User: The target is a cytoplasmic protein from Salmonella enterica.

Target sequence: MKIEYQEGGAESRLVITSGFLWWRKHIRLVDEILLRVPELRAVSEGFFIVTTTVSGFAADVLQAEMIVEGLGYKVMNAEMIHNSCMEADK

Starting binder: SEEELDRLAAEGERLMMAAFATLSKDAVRRAAREIKSRFERAGYWSRDIRESLEDIEAKLLRAISEMQQ

Predicted complex (target, then binder):
């Protein structure tokens, strides 16, 4: 299961990607997020690999990030990854 | 370990995707049994893994039926 935070202009996103052997955990995680932060919306796509995009206001998405981190998941930030690559210049 | 679990799941996914590519219901069922056996032998067989594997098997069997109509 891979979880990425994406900052946007008007809205931010938490993107959760799982292979089919983790579908039950994936569904429970998304359901818990929406239960605890009902302001967010989720869209799921995929067949073998499911990607759920949880989106809304930045404050609400950051609350969702704290929830998944509290459950023991690691959340990656694309900006942090990008900046690390730039600093490790060739 | 987390690395062993990730490897086991990645291999299981490849097995099932290869089985589905044959469009054979029997191949899908055999892949499901093999994945179960691998998780059991490694000590990672759980309710979540069982239910997830049941869900994908049912989905793939239905998809094959629909393609053959």
């Amino acid at each position: 299961m891979k979880i990425e935070y994406q900052e946007g202009g008007a809205e931010s996103r938490l993107v959760i990607t799982s292979g089919f052997l983790w579908w039950r955990k994936h569904i429970r995680l998304v359901d818990e997020i929406l239960l605890r932060v009902p302001e967010l919306r989720a869209v799921s796509e995929g067949f073998f690999i499911v990607t759920t995009t949880v989106s809304g206001f930045a404050a609400d998405v950051l609350q969702a990030e704290m929830i998944v981190e509290g459950l023991g998941y690691k959340v990656m930030n694309a900006e942090m990854i990008h900046n690390s690559c730039m600093e490790a210049d060739k | 370990s987390e690395e062993e679990l990730d490897r086991l799941a990645a291999e299981g996914e490849r097995l099932m995707m290869a089985a589905f590519a044959t469009l054979s219901k029997d191949a899908v069922r055999r892949a499901a049994r093999e994945i179960k056996s691998r998780f059991e032998r490694a000590g990672y067989w759980s309710r979540d893994i069982r239910e997830s594997l049941e869900d994908i098997e049912a989905k793939l069997l239905r998809a094959i039926s629909e393609m053959q109509q």

All structures and outcomes here are computed, with no experiments behind them. What do p.Glu51Asp and p.Ser52Ile do to the binder?

Advisor: The modelled interface deteriorates sharply, leaving no reliable pose. In the starting design, our reference, binder Glu51 forms a salt bridge with target Arg24, and binder Ser52 hydrogen-bonds to the target backbone at Leu21 and Arg24. Aspartate's shorter reach or isoleucine's lack of a hydroxyl could be responsible.

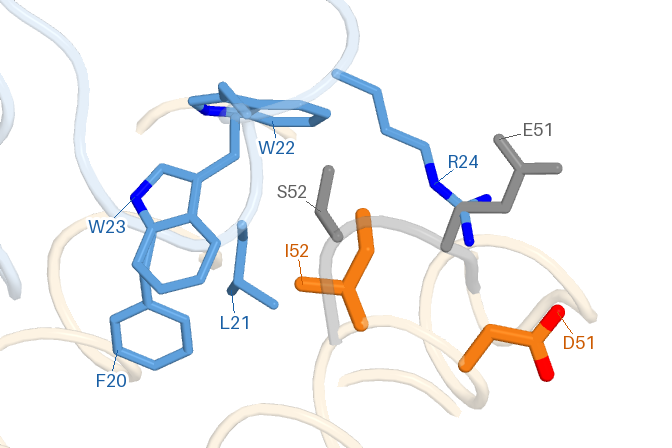
Replacements p.Ser52Ile and p.Glu51Asp, old side chains gray and new orange, with target Phe20 through Arg24 in blue. Throughout, dashed lines are the polar contacts of just the one model drawn; the description keeps to bonds found in a majority of the models.

User: What about p.Asp55Glu with p.Ile56Met?

Advisor: The modelled interface holds steady, so the reference stays. Binder Glu55 keeps target Trp23 but loses the salt bridge to Arg24, which may be dispensable. Binder Met56 leaves Trp23 while still covering target Phe20 and Phe48.

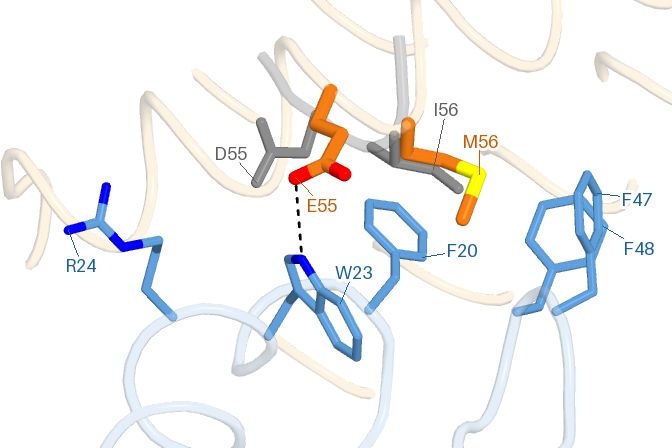
Replacements p.Ile56Met and p.Asp55Glu with target Phe20, Trp23, Arg24 and Phe48.

User: And p.Phe39Met with p.Leu53Tyr?

Advisor: This pair makes the modelled interface deteriorate severely, with no dependable placement. Both original residues touch target Leu21, so reshaping its hydrophobic surroundings may be the problem.

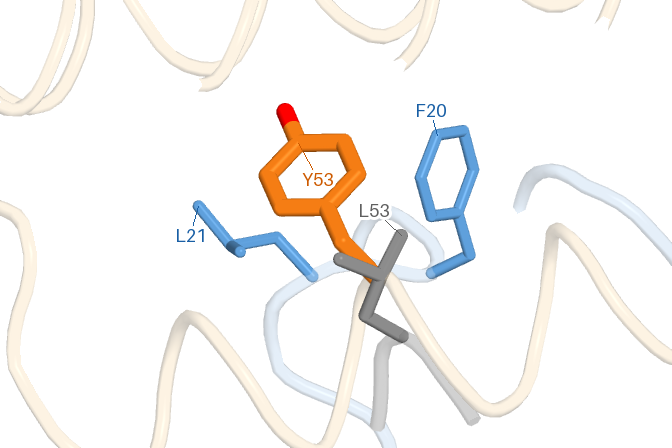
Replacement p.Leu53Tyr with target Phe20 and Leu21.

User: How do p.Met17Arg, p.Glu51Ala and p.Leu60Val fare?

Advisor: The modelled interface improves, and this variant becomes the reference. Binder Arg17 keeps target Phe48, Ala51 touches target Arg24 without the former salt bridge, and Val60 retains target Phe47 and Phe48. Binder Lys59 gains hydrogen bonds to the target backbone at Gly46 and Phe47, and binder Ala63 reaches Phe47. Smaller valine may let that loop approach, though no replacement is tested alone.

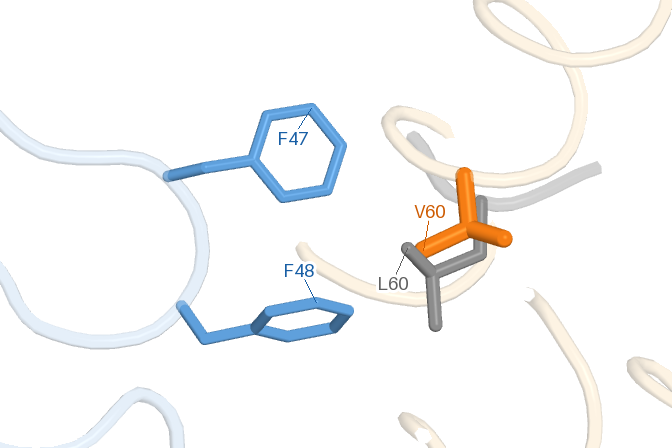
Replacement p.Leu60Val with target Phe47 and Phe48.

User: What follows from p.Lys25Leu and p.Ile56Leu?

Advisor: Both carry forward, as the modelled interface improves. Binder position 25 makes no lasting target contact either way, while Leu56 keeps target Phe20 and Phe48 but leaves Trp23. Other contacts around target Phe20 and Leu21 come and go without clearly explaining the gain.

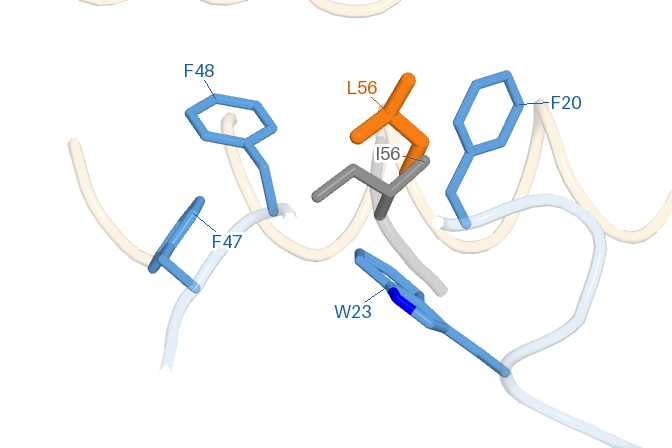
Replacement p.Ile56Leu with target Phe20, Trp23 and Phe48.

User: What about p.Ala9Glu with p.Ile49Val?

Advisor: The modelled interface improves, giving a new reference. Where binder Ala9 touches only target Leu21, Glu9 lies against Gly19, Phe20 and Leu21 of the target and hydrogen-bonds to the Leu21 backbone. Binder position 49 keeps its Leu21 contact. Carboxylates suit exposed backbone NH groups, so glutamate is the likelier contributor.

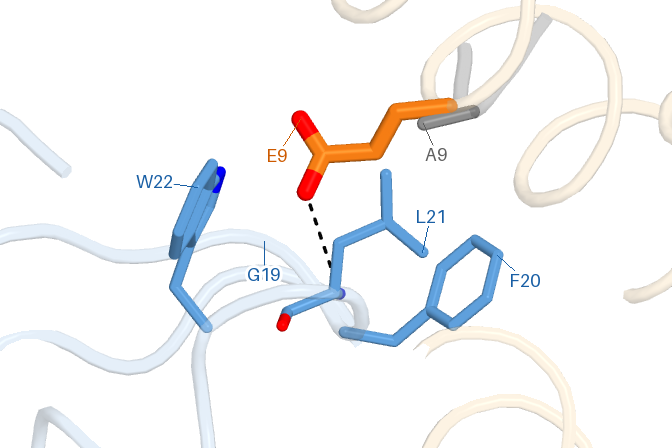
Replacement p.Ala9Glu with target Gly19 through Trp22.

User: And p.Leu5Tyr, p.Ser52Thr and p.Leu56Thr?

Advisor: The modelled interface deteriorates greatly, and the pose becomes uncertain. In the reference, binder Leu5 touches target Leu21 and Trp22, Ser52 bonds to the target backbone, and Leu56 meets target Phe20, Phe48 and, once more, Trp23. Branched threonine might crowd position 52 and underfill position 56.

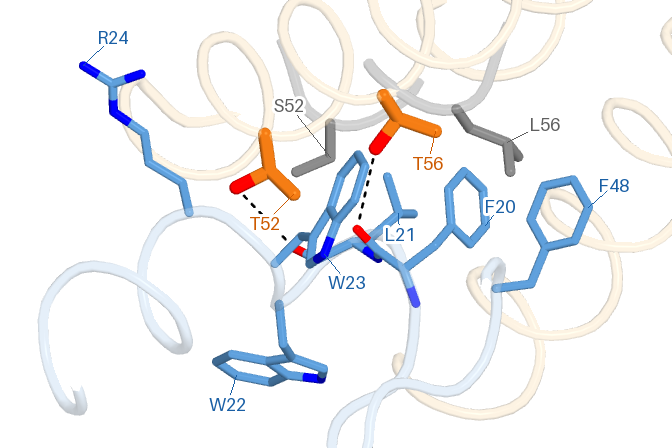
Replacements p.Ser52Thr and p.Leu56Thr with target Phe20, Leu21, Trp23 and Phe48.

User: How about p.Leu5Lys with p.Phe39Gly?

Advisor: A large deterioration of the modelled interface leaves no trustworthy pose. Binder Leu5 and Phe39 together cover target Phe20, Leu21 and Trp22. Adding charge and deleting a ring probably spoil that cover, and glycine may loosen the helix.

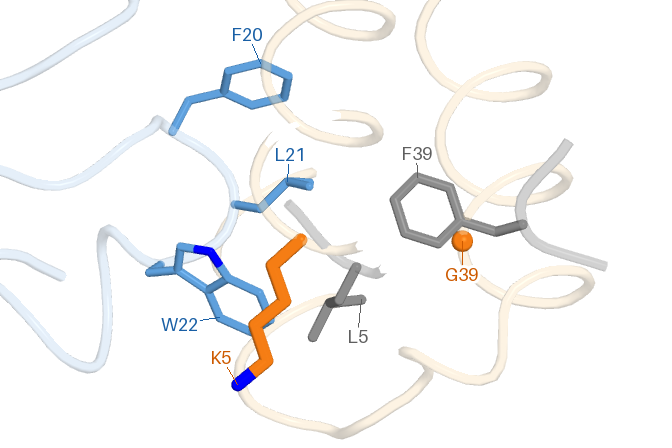
Replacements p.Leu5Lys and p.Phe39Gly with target Phe20, Leu21 and Trp22.

User: What do p.Glu9Leu and p.Lys59Val do?

Advisor: The modelled interface deteriorates markedly. Binder Leu9 still touches target Leu21, and Val59 target Phe47, but both backbone hydrogen bonds disappear. Hydrophobic contact apparently cannot substitute for them.

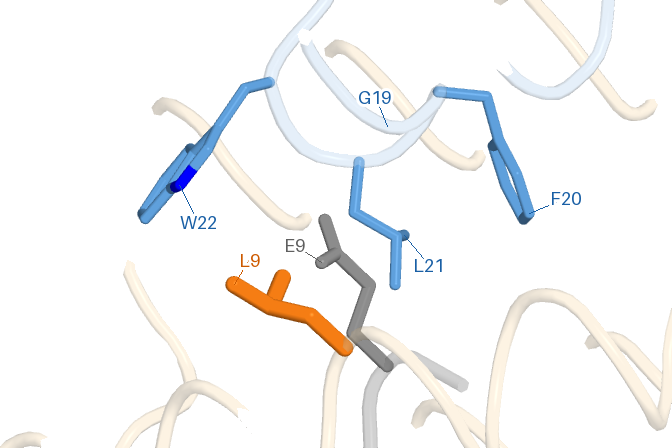
Replacement p.Glu9Leu with target Gly19 through Trp22.

User: And p.Glu9Gln, p.Leu56Phe and p.Ala63Glu?

Advisor: Here the modelled interface deteriorates steeply. Binder Gln9 loses the backbone bond and touches only target Trp22. Binder Phe56 gains target Phe47, while binder Glu63 loses it. Charge at position 9 may matter, but the accompanying replacements cloud that reading.

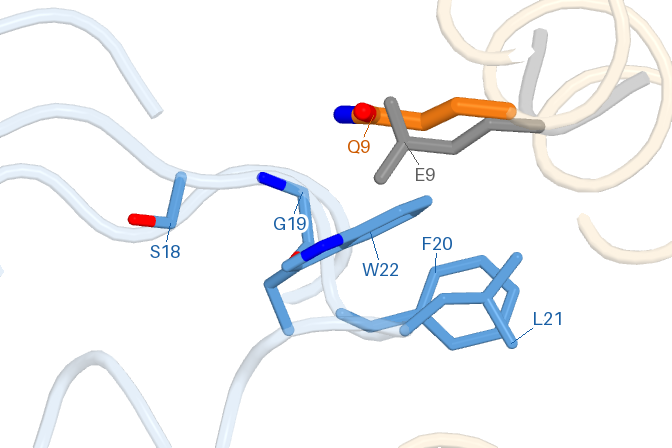
Replacement p.Glu9Gln with target Ser18 through Trp22.

User: What about p.Leu56Met with p.Lys59Arg?

Advisor: The modelled interface is essentially unchanged, and the reference stands. Binder Met56 keeps leucine's aromatic partners. Binder Arg59 preserves lysine's contacts and adds a backbone bond to target Gly46, suggesting that either long, positive side chain serves.

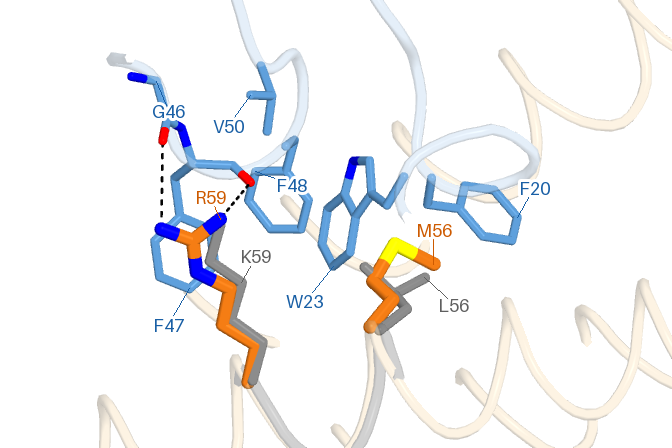
Replacements p.Lys59Arg and p.Leu56Met with target Phe20, Trp23, Gly46, Phe47 and Phe48.

User: How do p.Leu5Val and p.Val60Ala fare?

Advisor: They leave the modelled interface about level and are not kept. Binder Val5 loses target Trp22 and only grazes Leu21; binder Ala60 loses target Phe48 and just brushes Phe47. Those contacts seem secondary.

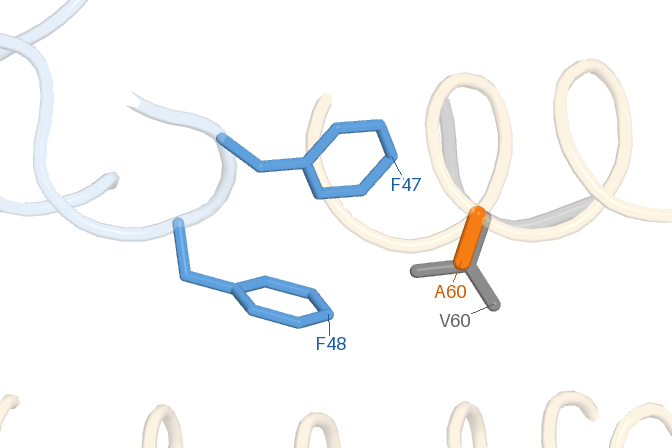
Replacement p.Val60Ala with target Phe47 and Phe48.

User: And p.Glu13Leu with p.Val49Thr?

Advisor: The modelled interface is comparable, so the reference remains. Binder Leu13 keeps target Phe48 and trades target Ile49 for target Phe20, while binder Thr49 scarcely reaches target Leu21. An added bond from binder Glu9 to the target Phe20 backbone may compensate.

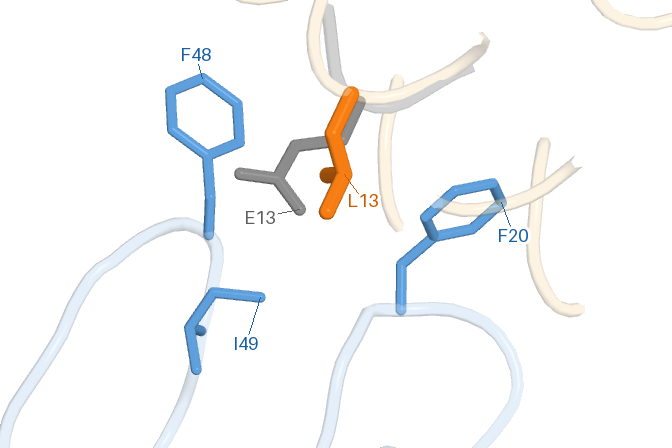
Replacement p.Glu13Leu with target Phe20, Phe48 and Ile49.

User: What comes of p.Glu9Asp, p.Glu13Phe and p.Phe20Tyr?

Advisor: The modelled interface neither improves nor deteriorates, and none is kept. Binder positions 13 and 20 retain their partners. Binder Asp9 exchanges the target Leu21 bond for hydrogen bonds to target Trp22 and the target Phe20 backbone, suggesting that a shorter carboxylate also suits this loop.

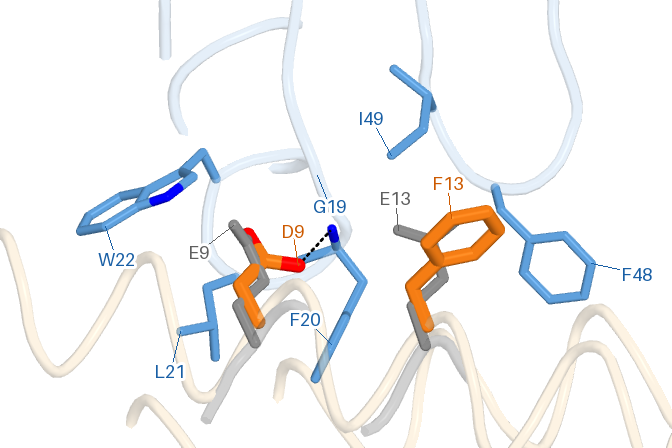
Replacements p.Glu9Asp and p.Glu13Phe with target Gly19 through Trp22, Phe48 and Ile49.

User: How about p.Arg17Tyr with p.Asp55Tyr?

Advisor: The modelled interface deteriorates. Binder Tyr17 keeps target Phe48, and Tyr55 keeps target Trp23 but loses the Arg24 salt bridge. Since the Glu55 variant loses that bridge harmlessly, tyrosine's bulk or the removal of charge at either position may matter more.

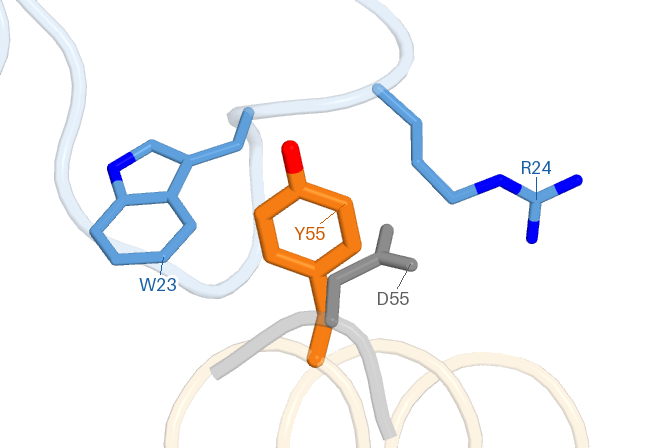
Replacement p.Asp55Tyr with target Trp23 and Arg24.

User: And p.Leu5Val, p.Glu9Val and p.Val49Ile?

Advisor: With these, the modelled interface deteriorates substantially. Against target Leu21, binder Val5 makes only faint contact, Ile49 maintains packing, and Val9 loses the backbone bond. Valine at 5 is tolerated in another variant and isoleucine at 49 occurs in earlier references, so position 9 is the main suspect.

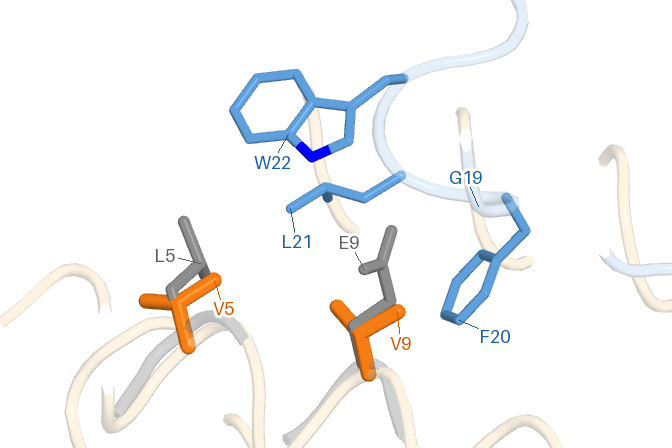
Replacements p.Glu9Val and p.Leu5Val with target Gly19 through Trp22.

User: What do p.Glu9Tyr and p.Glu13Met do?

Advisor: The modelled interface deteriorates heavily, without a credible pose. Binder position 13, normally against target Phe48 and Ile49, accepts other hydrophobic residues, which points toward the loss of the loop-binding carboxylate at 9.

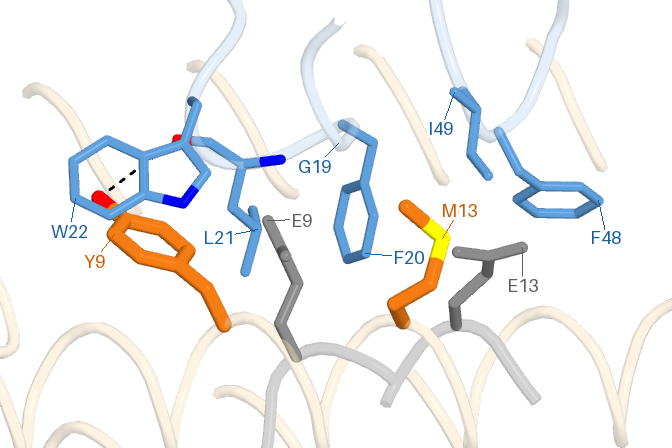
Replacements p.Glu9Tyr and p.Glu13Met with target Gly19 through Trp22, Phe48 and Ile49.

User: What about p.Glu9Arg with p.Arg17Pro?

Advisor: The modelled interface deteriorates drastically, and the binder cannot be placed reliably. Arginine reverses the charge facing the target Leu21 backbone, while proline may distort the binder helix beside target Phe48. Either could suffice.

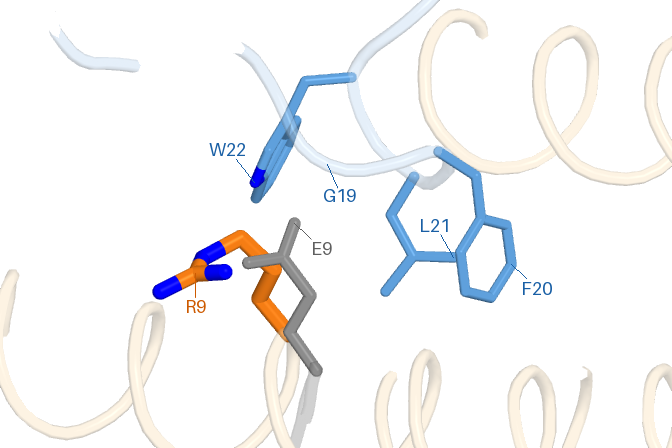
Replacement p.Glu9Arg with target Gly19 through Trp22.

User: Which design comes out best, and what does this target want?

Advisor: The best combines p.Ala9Glu, p.Met17Arg, p.Lys25Leu, p.Ile49Val, p.Glu51Ala, p.Ile56Leu and p.Leu60Val. Its modelled interface improves greatly on the start and is predicted with confidence.

Final binder: SEEELDRLEAEGERLMRAAFATLSLDAVRRAAREIKSRFERAGYWSRDVRASLEDLEAKVLRAISEMQQ

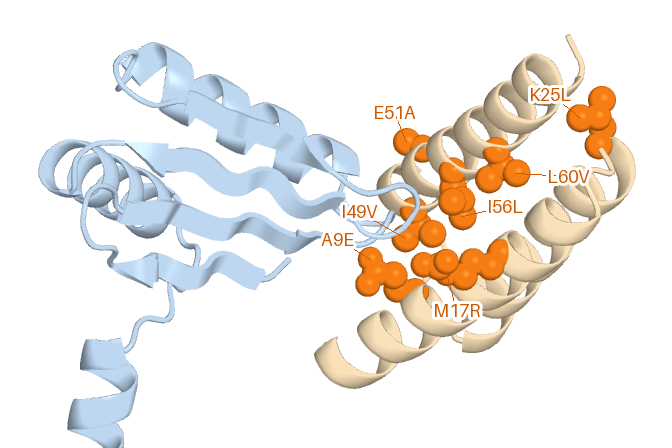
The final complex, target pale blue and binder pale orange, with side chains that differ from the start as orange spheres.

The predictions favor hydrophobic cover for two target loops, Gly19 to Trp22 and Gly46 to Ile49, together with hydrogen bonds to their backbones. On the binder, those bonds come from a carboxylate at 9, a small serine at 52, and lysine or arginine at 59. Binder Phe39 and Val49 cover target Leu21, while leucine or methionine at 56 spans target Phe20, Trp23 and Phe48. Binder Arg17, Phe20, Val60 and Ala63 line the second loop, and an acidic residue suits 55.

There appears to be latitude at binder position 13, and room for smaller hydrophobic residues at 5 and 60. Because replacements come in groups, individual preferences remain inferences, but the predictions disfavor variants that remove the carboxylate at 9, strip the ring from 39, branch the side chain at 52, put tyrosines at both 17 and 55, or introduce glycine or proline into the contacting helices.